# Mutating a minibinder against a Macrococcus NTF2 family protein

The target is a nuclear transport factor 2 (NTF2) family protein from Macrococcus, and the sequence here may be one domain of it. Its site combines a helix near the N-terminus with the edge of a neighbouring β-strand, where a 67-residue minibinder pairs its own first strand.

Target sequence: MNTLPHVHLLAAWQNQNLEKISEILYPGMIATFVLPDGTEKRFNYDEIIAVFKERFKQHQEWRFDVIYKTEREDDTIVVIRIFREDENYNLLEASSLAVMTFKTLDDKRYLIRTYIEMGITGTA

Starting binder: NKIMIERFFRVLPFFAMALFDKDDVSEATFYLFSSEGEFLAEETSPLKGEADRRRVARRIAEEYLAQ

In silico complex, binder last:
């Protein structure tokens, strides 16, 4: 099986395991969120953790479609559709499209940056 | 060019990924992972339709547990 650089993050996410997610996020990272109304917000590490903590207050199913992967010299870039679903796999909100950059630092792979477009209404 | 989709979803107690061609959903390669993301198993299987991936992944998970 080929190595999947983002699998640990997605496994932790679908298990709503905030402790594991916090270990994969790079402490100096920035996430940019574009809300459904087009407003851009930048969140630092602590703010990203707070977003996950709030989201994980509900029991829900997470599904991810990785649609593209590429790399720079030291980075892996993954483009993912993110689906938040109820117990019957119906969407709870419009999906999101994320660009995630992973970097290996001291033999550990971290998510060092992400850009997320929310409110995707096109079918996938 | 082929566009390959990696679809990740939960198949308790596992995490599964189906790898398939965006434009040809007659089969997929399935990867089974532990809840922590460790690779466990791989199988290519035909599909009966778009929604069949969860059924196939469940079978693969059950076979893995029976070993």
């Amino acid at each position: 099986m080929n190595t999947l650089p983002h699998v640990h993050l997605l496994a932790a996410w679908q298990n709503q395991n905030l402790e594991k997610i916090s270990e994969i996020l790079y402490p100096g990272m920035i996430a940019t969120f574009v809300l459904p109304d087009g407003t851009e917000k930048r969140f630092n590490y602590d703010e990203i953790i707070a977003v996950f903590k709030e989201r994980f207050k509900q029991h829900q199913e997470w599904r991810f479609d990785v649609i593209y992967k590429t790399e720079r010299e030291d980075d892996t870039i993954v483009v993912i559709r993110i689906f938040r679903e109820d117990e019957n796999y119906n969407l709870l909100e419009a999906s999101s499209l994320a660009v995630m950059t992973f970097k290996t630092l001291d033999d550990k792979r971290y998510l060092i940056r992400t850009y997320i477009e929310m409110g995707i209404t096109g079918t996938a | 060019n082929k566009i390959m989709i990696e679809r990740f979803f939960r198949v308790l107690p596992f995490f599964a990924m189906a790898l398939f061609d965006k434009d040809d959903v007659s089969e997929a390669t399935f990867y089974l992972f532990s809840s922590e993301g460790e690779f466990l198993a791989e199988e290519t299987s035909p599909l009966k339709g778009e929604a069949d991936r969860r059924r196939v992944a469940r079978r693969i998970a059950e076979e893995y547990l029976a070993q």

All structures and binding outcomes come from prediction, with nothing measured at the bench. Each variant is compared with the parent sequence, the best design so far. Mutations are always in the binder, and target residues are labelled as such.

## The paired strand and the helix face

The first variant changes Ile3 to Glu, Ile5 to Phe and Arg10 to Tyr. Ile3 grazes the target's Ile67, Ile5 rests on its Asp65 and Ile67, and Arg10 lies against its Gln14 while forming a salt bridge with its Glu61. Predicted affinity falls sharply, and the model cannot place the binder reliably. Tyrosine cannot replace the salt bridge, a plausible cost, though the other mutations may contribute.

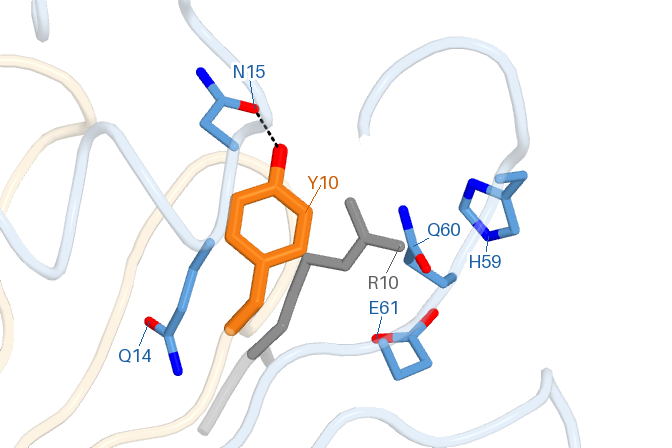
Arg10 to Tyr, with the old side chain gray, the new one orange and target residues, including Gln14 and Glu61, blue. Dashes in these pictures mark polar contacts in a single prediction; the discussion ignores those that don't recur across predictions.

Next comes Phe15 to Leu, on the second strand, where the ring covers Leu10, Ala11 and Gln14 of the target helix. The variant outperforms the starting design in silico and becomes the parent sequence. Leucine touches the same residues, so the contacts do not explain the gain; a smaller, more flexible hydrophobe may simply fit better.

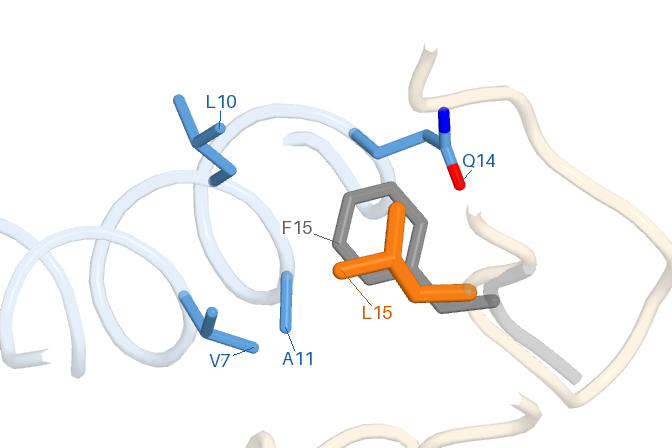
Phe15 to Leu beside the target's Val7, Leu10, Ala11 and Gln14.

Glu36 to Asp is combined with Arg53 to Met and Ile60 to Val. Glu36, in a loop, makes a backbone hydrogen bond to the target's His8 and a salt bridge to its Lys20; the other two, in the binder's helix, have no consistent target contact. Predicted affinity rises, and all three mutations are carried forward. Asp36 keeps the hydrogen bond but loses the bridge, which therefore seems dispensable. Met53 and Val60 remain off the interface, leaving the source of the gain unclear.

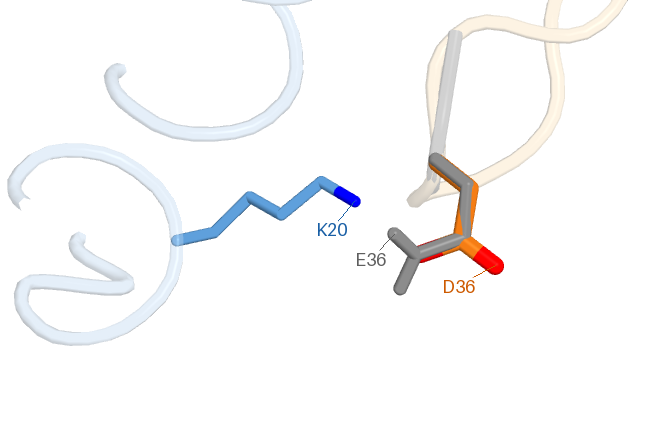
Glu36 to Asp, shown with the target's Lys20.

## Around the target's Phe64

The next variant carries Arg7 to Tyr, Phe8 to Asn and Glu38 to Pro. Arg7 lies along the target's Arg63, despite their like charges, and pairs with its Asp65. Phe8 nestles among the target's His6, Val7, Leu10, Phe64 and Val66, sharing a backbone hydrogen bond with Phe64. Glu38 only brushes the target's Thr3 and His8. By the model, this variant is far less likely to bind, and its position is uncertain. Losing both a charge pair and a large nonpolar contact is a likely cause.

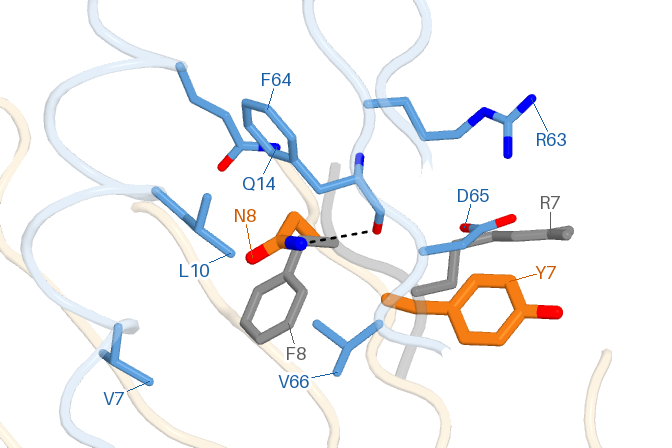
Phe8 to Asn and Arg7 to Tyr near the target's Leu10, Arg63, Phe64 and Asp65.

Phe8 to Met alters the same contact, alongside Ser34 to Trp and Phe39 to Lys, loop positions that skim the target's Ala11 and Thr3, respectively. The variant underperforms in silico. Met8 holds the backbone bond and still meets the target's Leu10 and Phe64, but no longer its His6, Val7 or Val66. Trp34 adds little, Lys39 makes no lasting contact, and Asp36 loses its hydrogen bond. Poorer filling at position 8 may account for part of the decline.

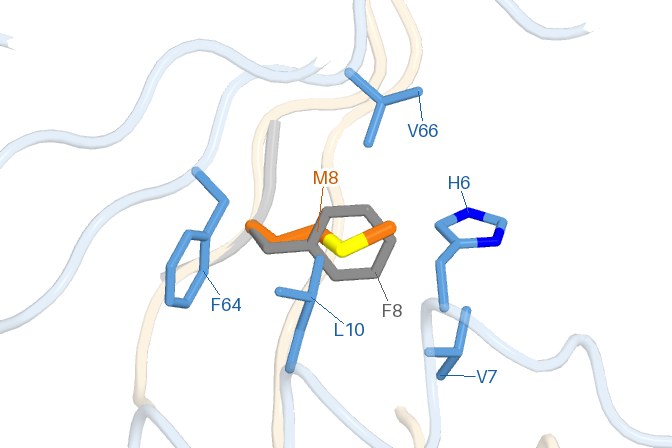
Phe8 to Met among the target's His6, Val7, Leu10, Phe64 and Val66.

Phe33 to Tyr adds a hydroxyl to a third-strand ring that leans on the target's Val7. Predicted affinity is about the same, and the parent sequence stays. Tyr33 keeps that contact, and its hydroxyl apparently finds no useful partner.

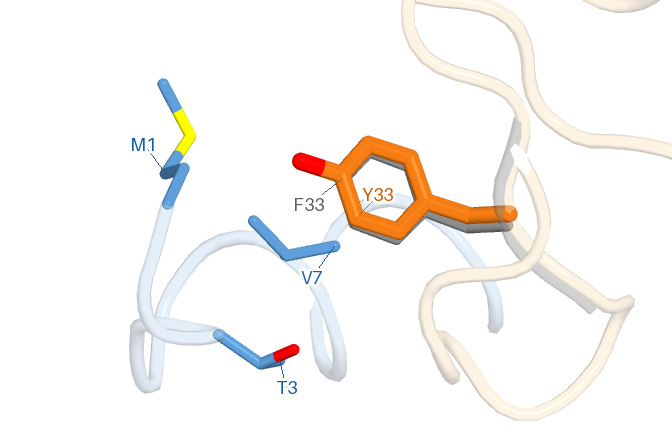
Phe33 to Tyr near the target's Met1, Thr3 and Val7.

Glu6 to Lys and Arg10 to Glu reverse two charges, joined by Glu38 to Thr at the rim. Glu6 hydrogen-bonds to the target's His6, pairs backbones with its Val66 and forms a salt bridge with its Lys69. Arg10 bridges to the target's Glu61 and, in this parent sequence, also makes a backbone hydrogen bond to its Gln14. The variant underperforms badly in silico, with no dependable docking. In the parent's arrangement, each reversal would face a like charge, so repulsion is a reasonable explanation.

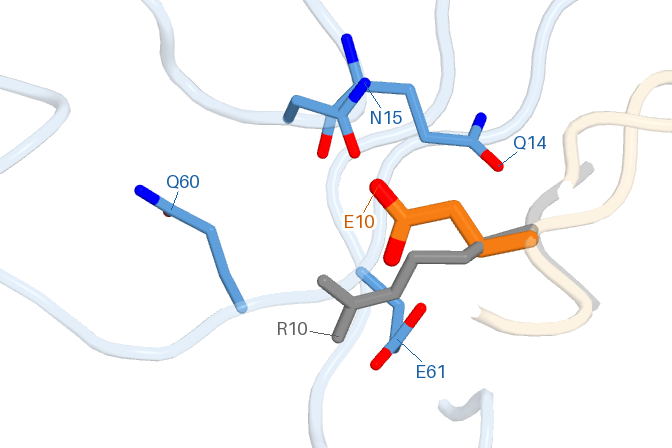
Arg10 to Glu, overlaid on the parent's pose, near the target's Gln14 and Glu61.

Another variant combines Arg7 to Lys, Phe8 to Asp and Arg54 to Leu. Arg7 and Phe8 sit on the paired strand, while Arg54 reaches from the binder's helix to the target's Glu85 and Tyr89, close to its Arg63. Predicted affinity drops steeply. Asp8 retains only the backbone bond, Lys7 and Leu54 lose the salt bridges to the target's Asp65 and Glu85, and the grip of Ile5 and the Glu6 bridge also disappear. A new contact between Phe33 and the target's Leu4 does not compensate. A carboxylate probably suits the nonpolar patch poorly, though its effect is not isolated.

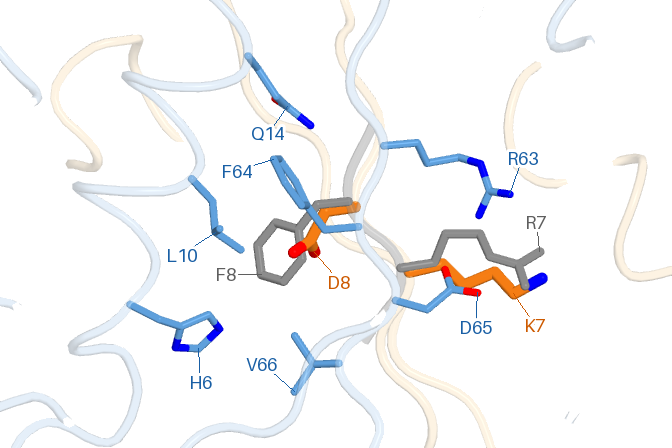
Phe8 to Asp and Arg7 to Lys near the target's Leu10, Arg63, Phe64 and Asp65.

## The loop and flanking strands

Ser35 to Ala removes a hydroxyl from a loop residue in light contact with the target's Ala11, Ala12 and Asn15. The variant performs on a par with the parent sequence in silico and is not kept. Ala35 makes a backbone hydrogen bond to the target's Asn15, and the hydroxyl seems unnecessary.

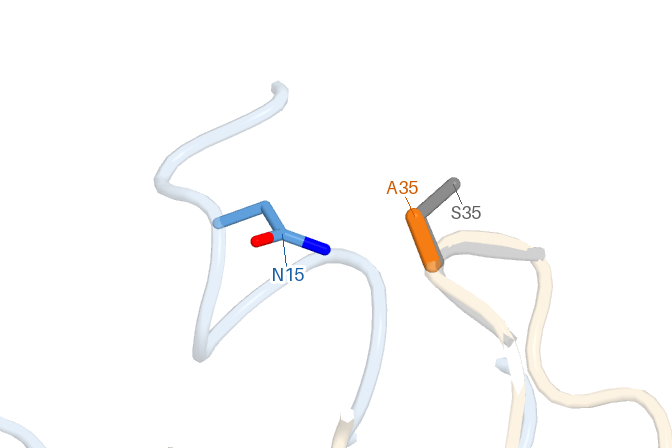
Ser35 to Ala beside the target's Asn15.

Glu42 to Ile changes a fourth-strand residue with no persistent target contact. Predicted affinity holds level, so Glu42 stays. Isoleucine does not engage the target either, which probably explains the tie.

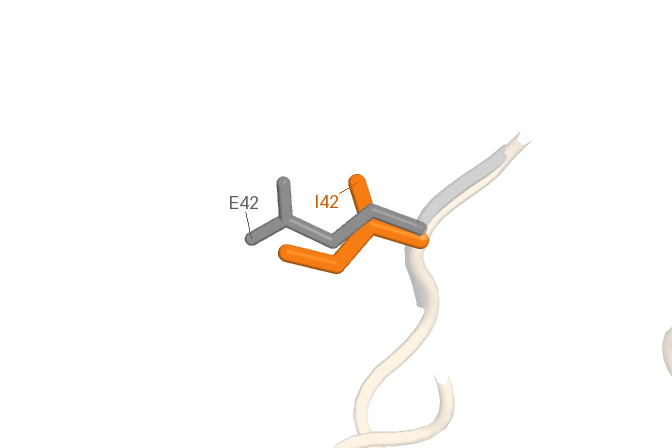
Glu42 to Ile, with no target residue near enough to draw.

Phe9 to Tyr comes with Phe33 to Ile and Ser34 to Asn. Phe9 grazes the target's Gln14 and Trp62, Phe33 meets its Val7, and Ser34 skims its Ala11. This variant is less likely to bind, by the model. Ile33 and Asn34 keep those contacts, Tyr9 settles against the target's Arg63, and Glu38 and Phe39 gain contacts on or beside the target helix. However, Arg7 loses the target's Arg63, Phe8 its His6, and Asp36 its His8, suggesting an unfavorable shift of the interface.

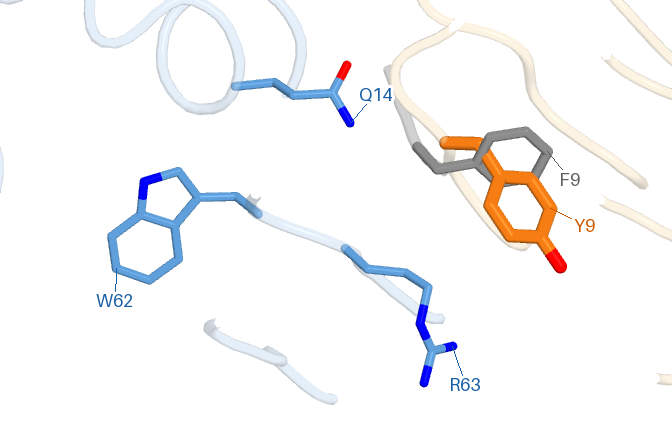
Phe9 to Tyr near the target's Gln14, Trp62 and Arg63.

## The strand's charge pairs and the binder's helix

Ile5 to Phe, Glu6 to Val and Arg7 to Lys rewrite the stretch facing the target's Asp65, Val66, Ile67 and Lys69. Predicted affinity falls a long way, and no trustworthy complex emerges. Valine cannot make the side-chain polar bonds of Glu6, and the other substitutions may disturb the fit further.

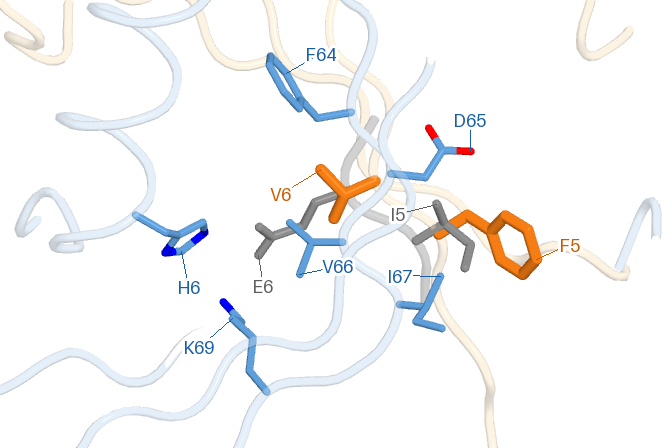
Glu6 to Val and Ile5 to Phe, overlaid on the parent's pose, along the target's Asp65, Val66, Ile67 and Lys69.

Arg10 to Val changes the partner of the target's Gln14 and Glu61. It is accompanied by Tyr31 to His, which has no stable contact in the parent sequence, and Glu38 to Gln at the rim. The variant is much less likely to bind, by the model. Val10 still touches the target's Gln14 but loses both the hydrogen bond and the salt bridge. His31 and Gln38 hardly engage the target, making position 10 the main suspect.

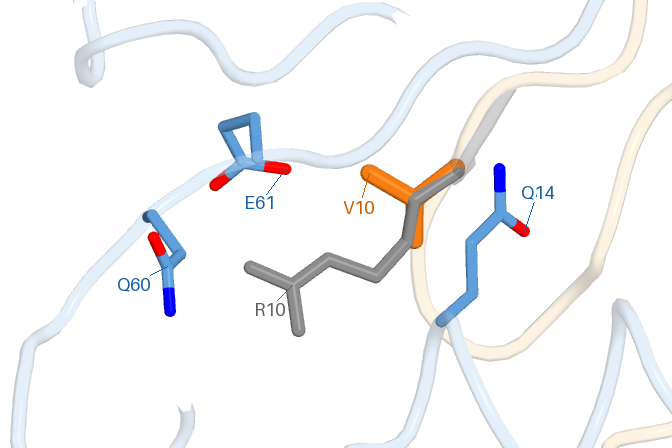
Arg10 to Val near the target's Gln14, Gln60 and Glu61.

Ala51 to Lys adds a charge at a binder helix position clear of the target. In silico the variant roughly matches the parent sequence, which is retained. Lys51 finds no lasting partner, consistent with a position outside the interface.

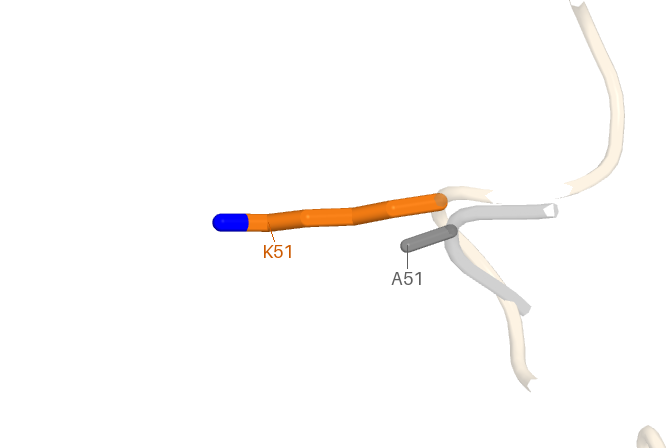
Ala51 to Lys, with no target residue within drawing range.

Phe14 to Tyr, Glu38 to Phe and Arg54 to Pro follow. Phe14 brushes the target's Gln14, Glu38 its Thr3 and His8, and Arg54 engages its Glu85 and Tyr89. Predicted affinity falls. Tyr14 remains marginal, Phe38 rests on the target's His8, and Pro54 keeps the target's Tyr89 but loses the salt bridge. That loss, or proline's strain on a helix, could outweigh the added contact.

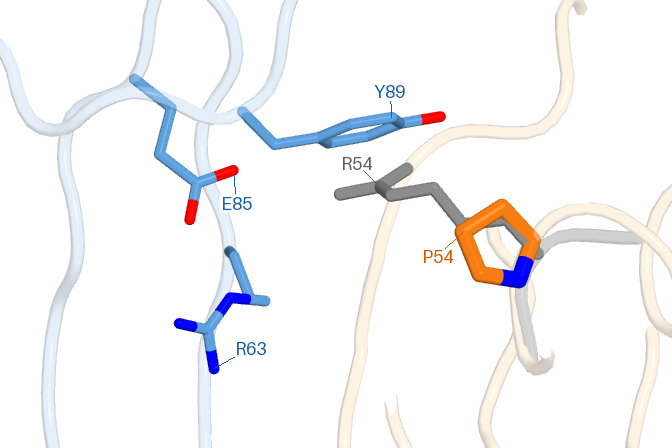
Arg54 to Pro near the target's Arg63, Glu85 and Tyr89.

Phe8 to Ile and Arg10 to Lys, with Glu38 to Gln, alter the contacts at the target's Phe64 patch, its Glu61 and the rim. The variant underperforms in silico. Lys10 preserves the salt bridge and backbone bond, and Gln38 is out of steady contact. Ile8 keeps only its contact and backbone bond with the target's Phe64, again pointing to an underfilled patch.

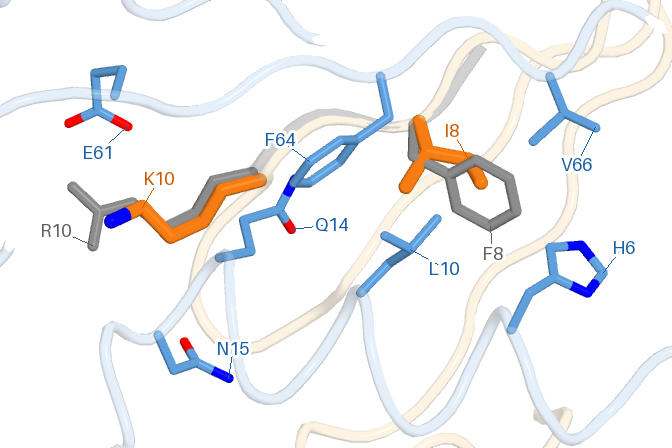
Phe8 to Ile and Arg10 to Lys near the target's Leu10, Gln14, Glu61 and Phe64.

Gly49 to Asp changes a loop position with no regular target contact. The variant is about as likely to bind as the parent sequence, by the model, and is not adopted. Asp49 also stays clear of the target, presumably why it matters little.

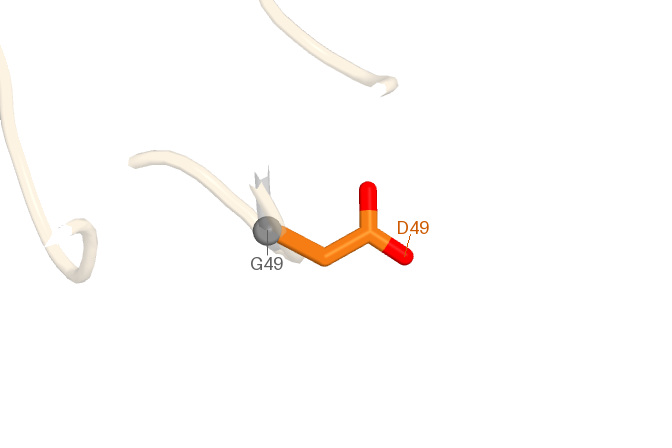
Gly49 to Asp, with no target residue close enough to show.

## The whole interface

The best design carries Phe15 to Leu, Glu36 to Asp, Arg53 to Met and Ile60 to Val. It far outperforms the starting binder in silico, with a confidently predicted interface.

Final binder: NKIMIERFFRVLPFLAMALFDKDDVSEATFYLFSSDGEFLAEETSPLKGEADMRRVARRVAEEYLAQ

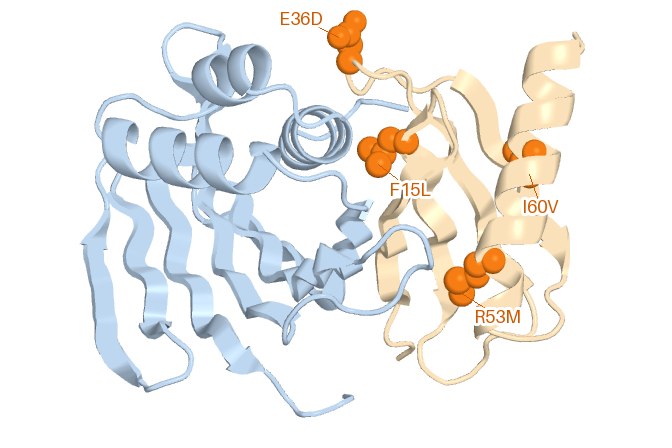
The final complex, with the target pale blue, the binder pale orange and side chains that differ from the start as orange spheres.

The predictions favor a binder strand paired with the target's Phe64 and Val66, with Phe8 filling the patch between that strand and the target helix. They favor charges that complement the target: Glu6 for its Lys69, Arg7 for its Asp65, Arg10 for its Glu61 and Arg54 for its Glu85. Ile5 covers the target's Ile67, while against the target helix, position 15 does better with leucine than phenylalanine and position 33 accepts phenylalanine or tyrosine. Asp36 and Gly37 add backbone hydrogen bonds to the target's His8 and Thr3.

The predictions argue against smaller or polar residues at position 8, and against removing or reversing those four charges, although such mutations appear only in combinations. Single changes at positions 35, 42, 49 and 51 leave predicted affinity essentially unchanged.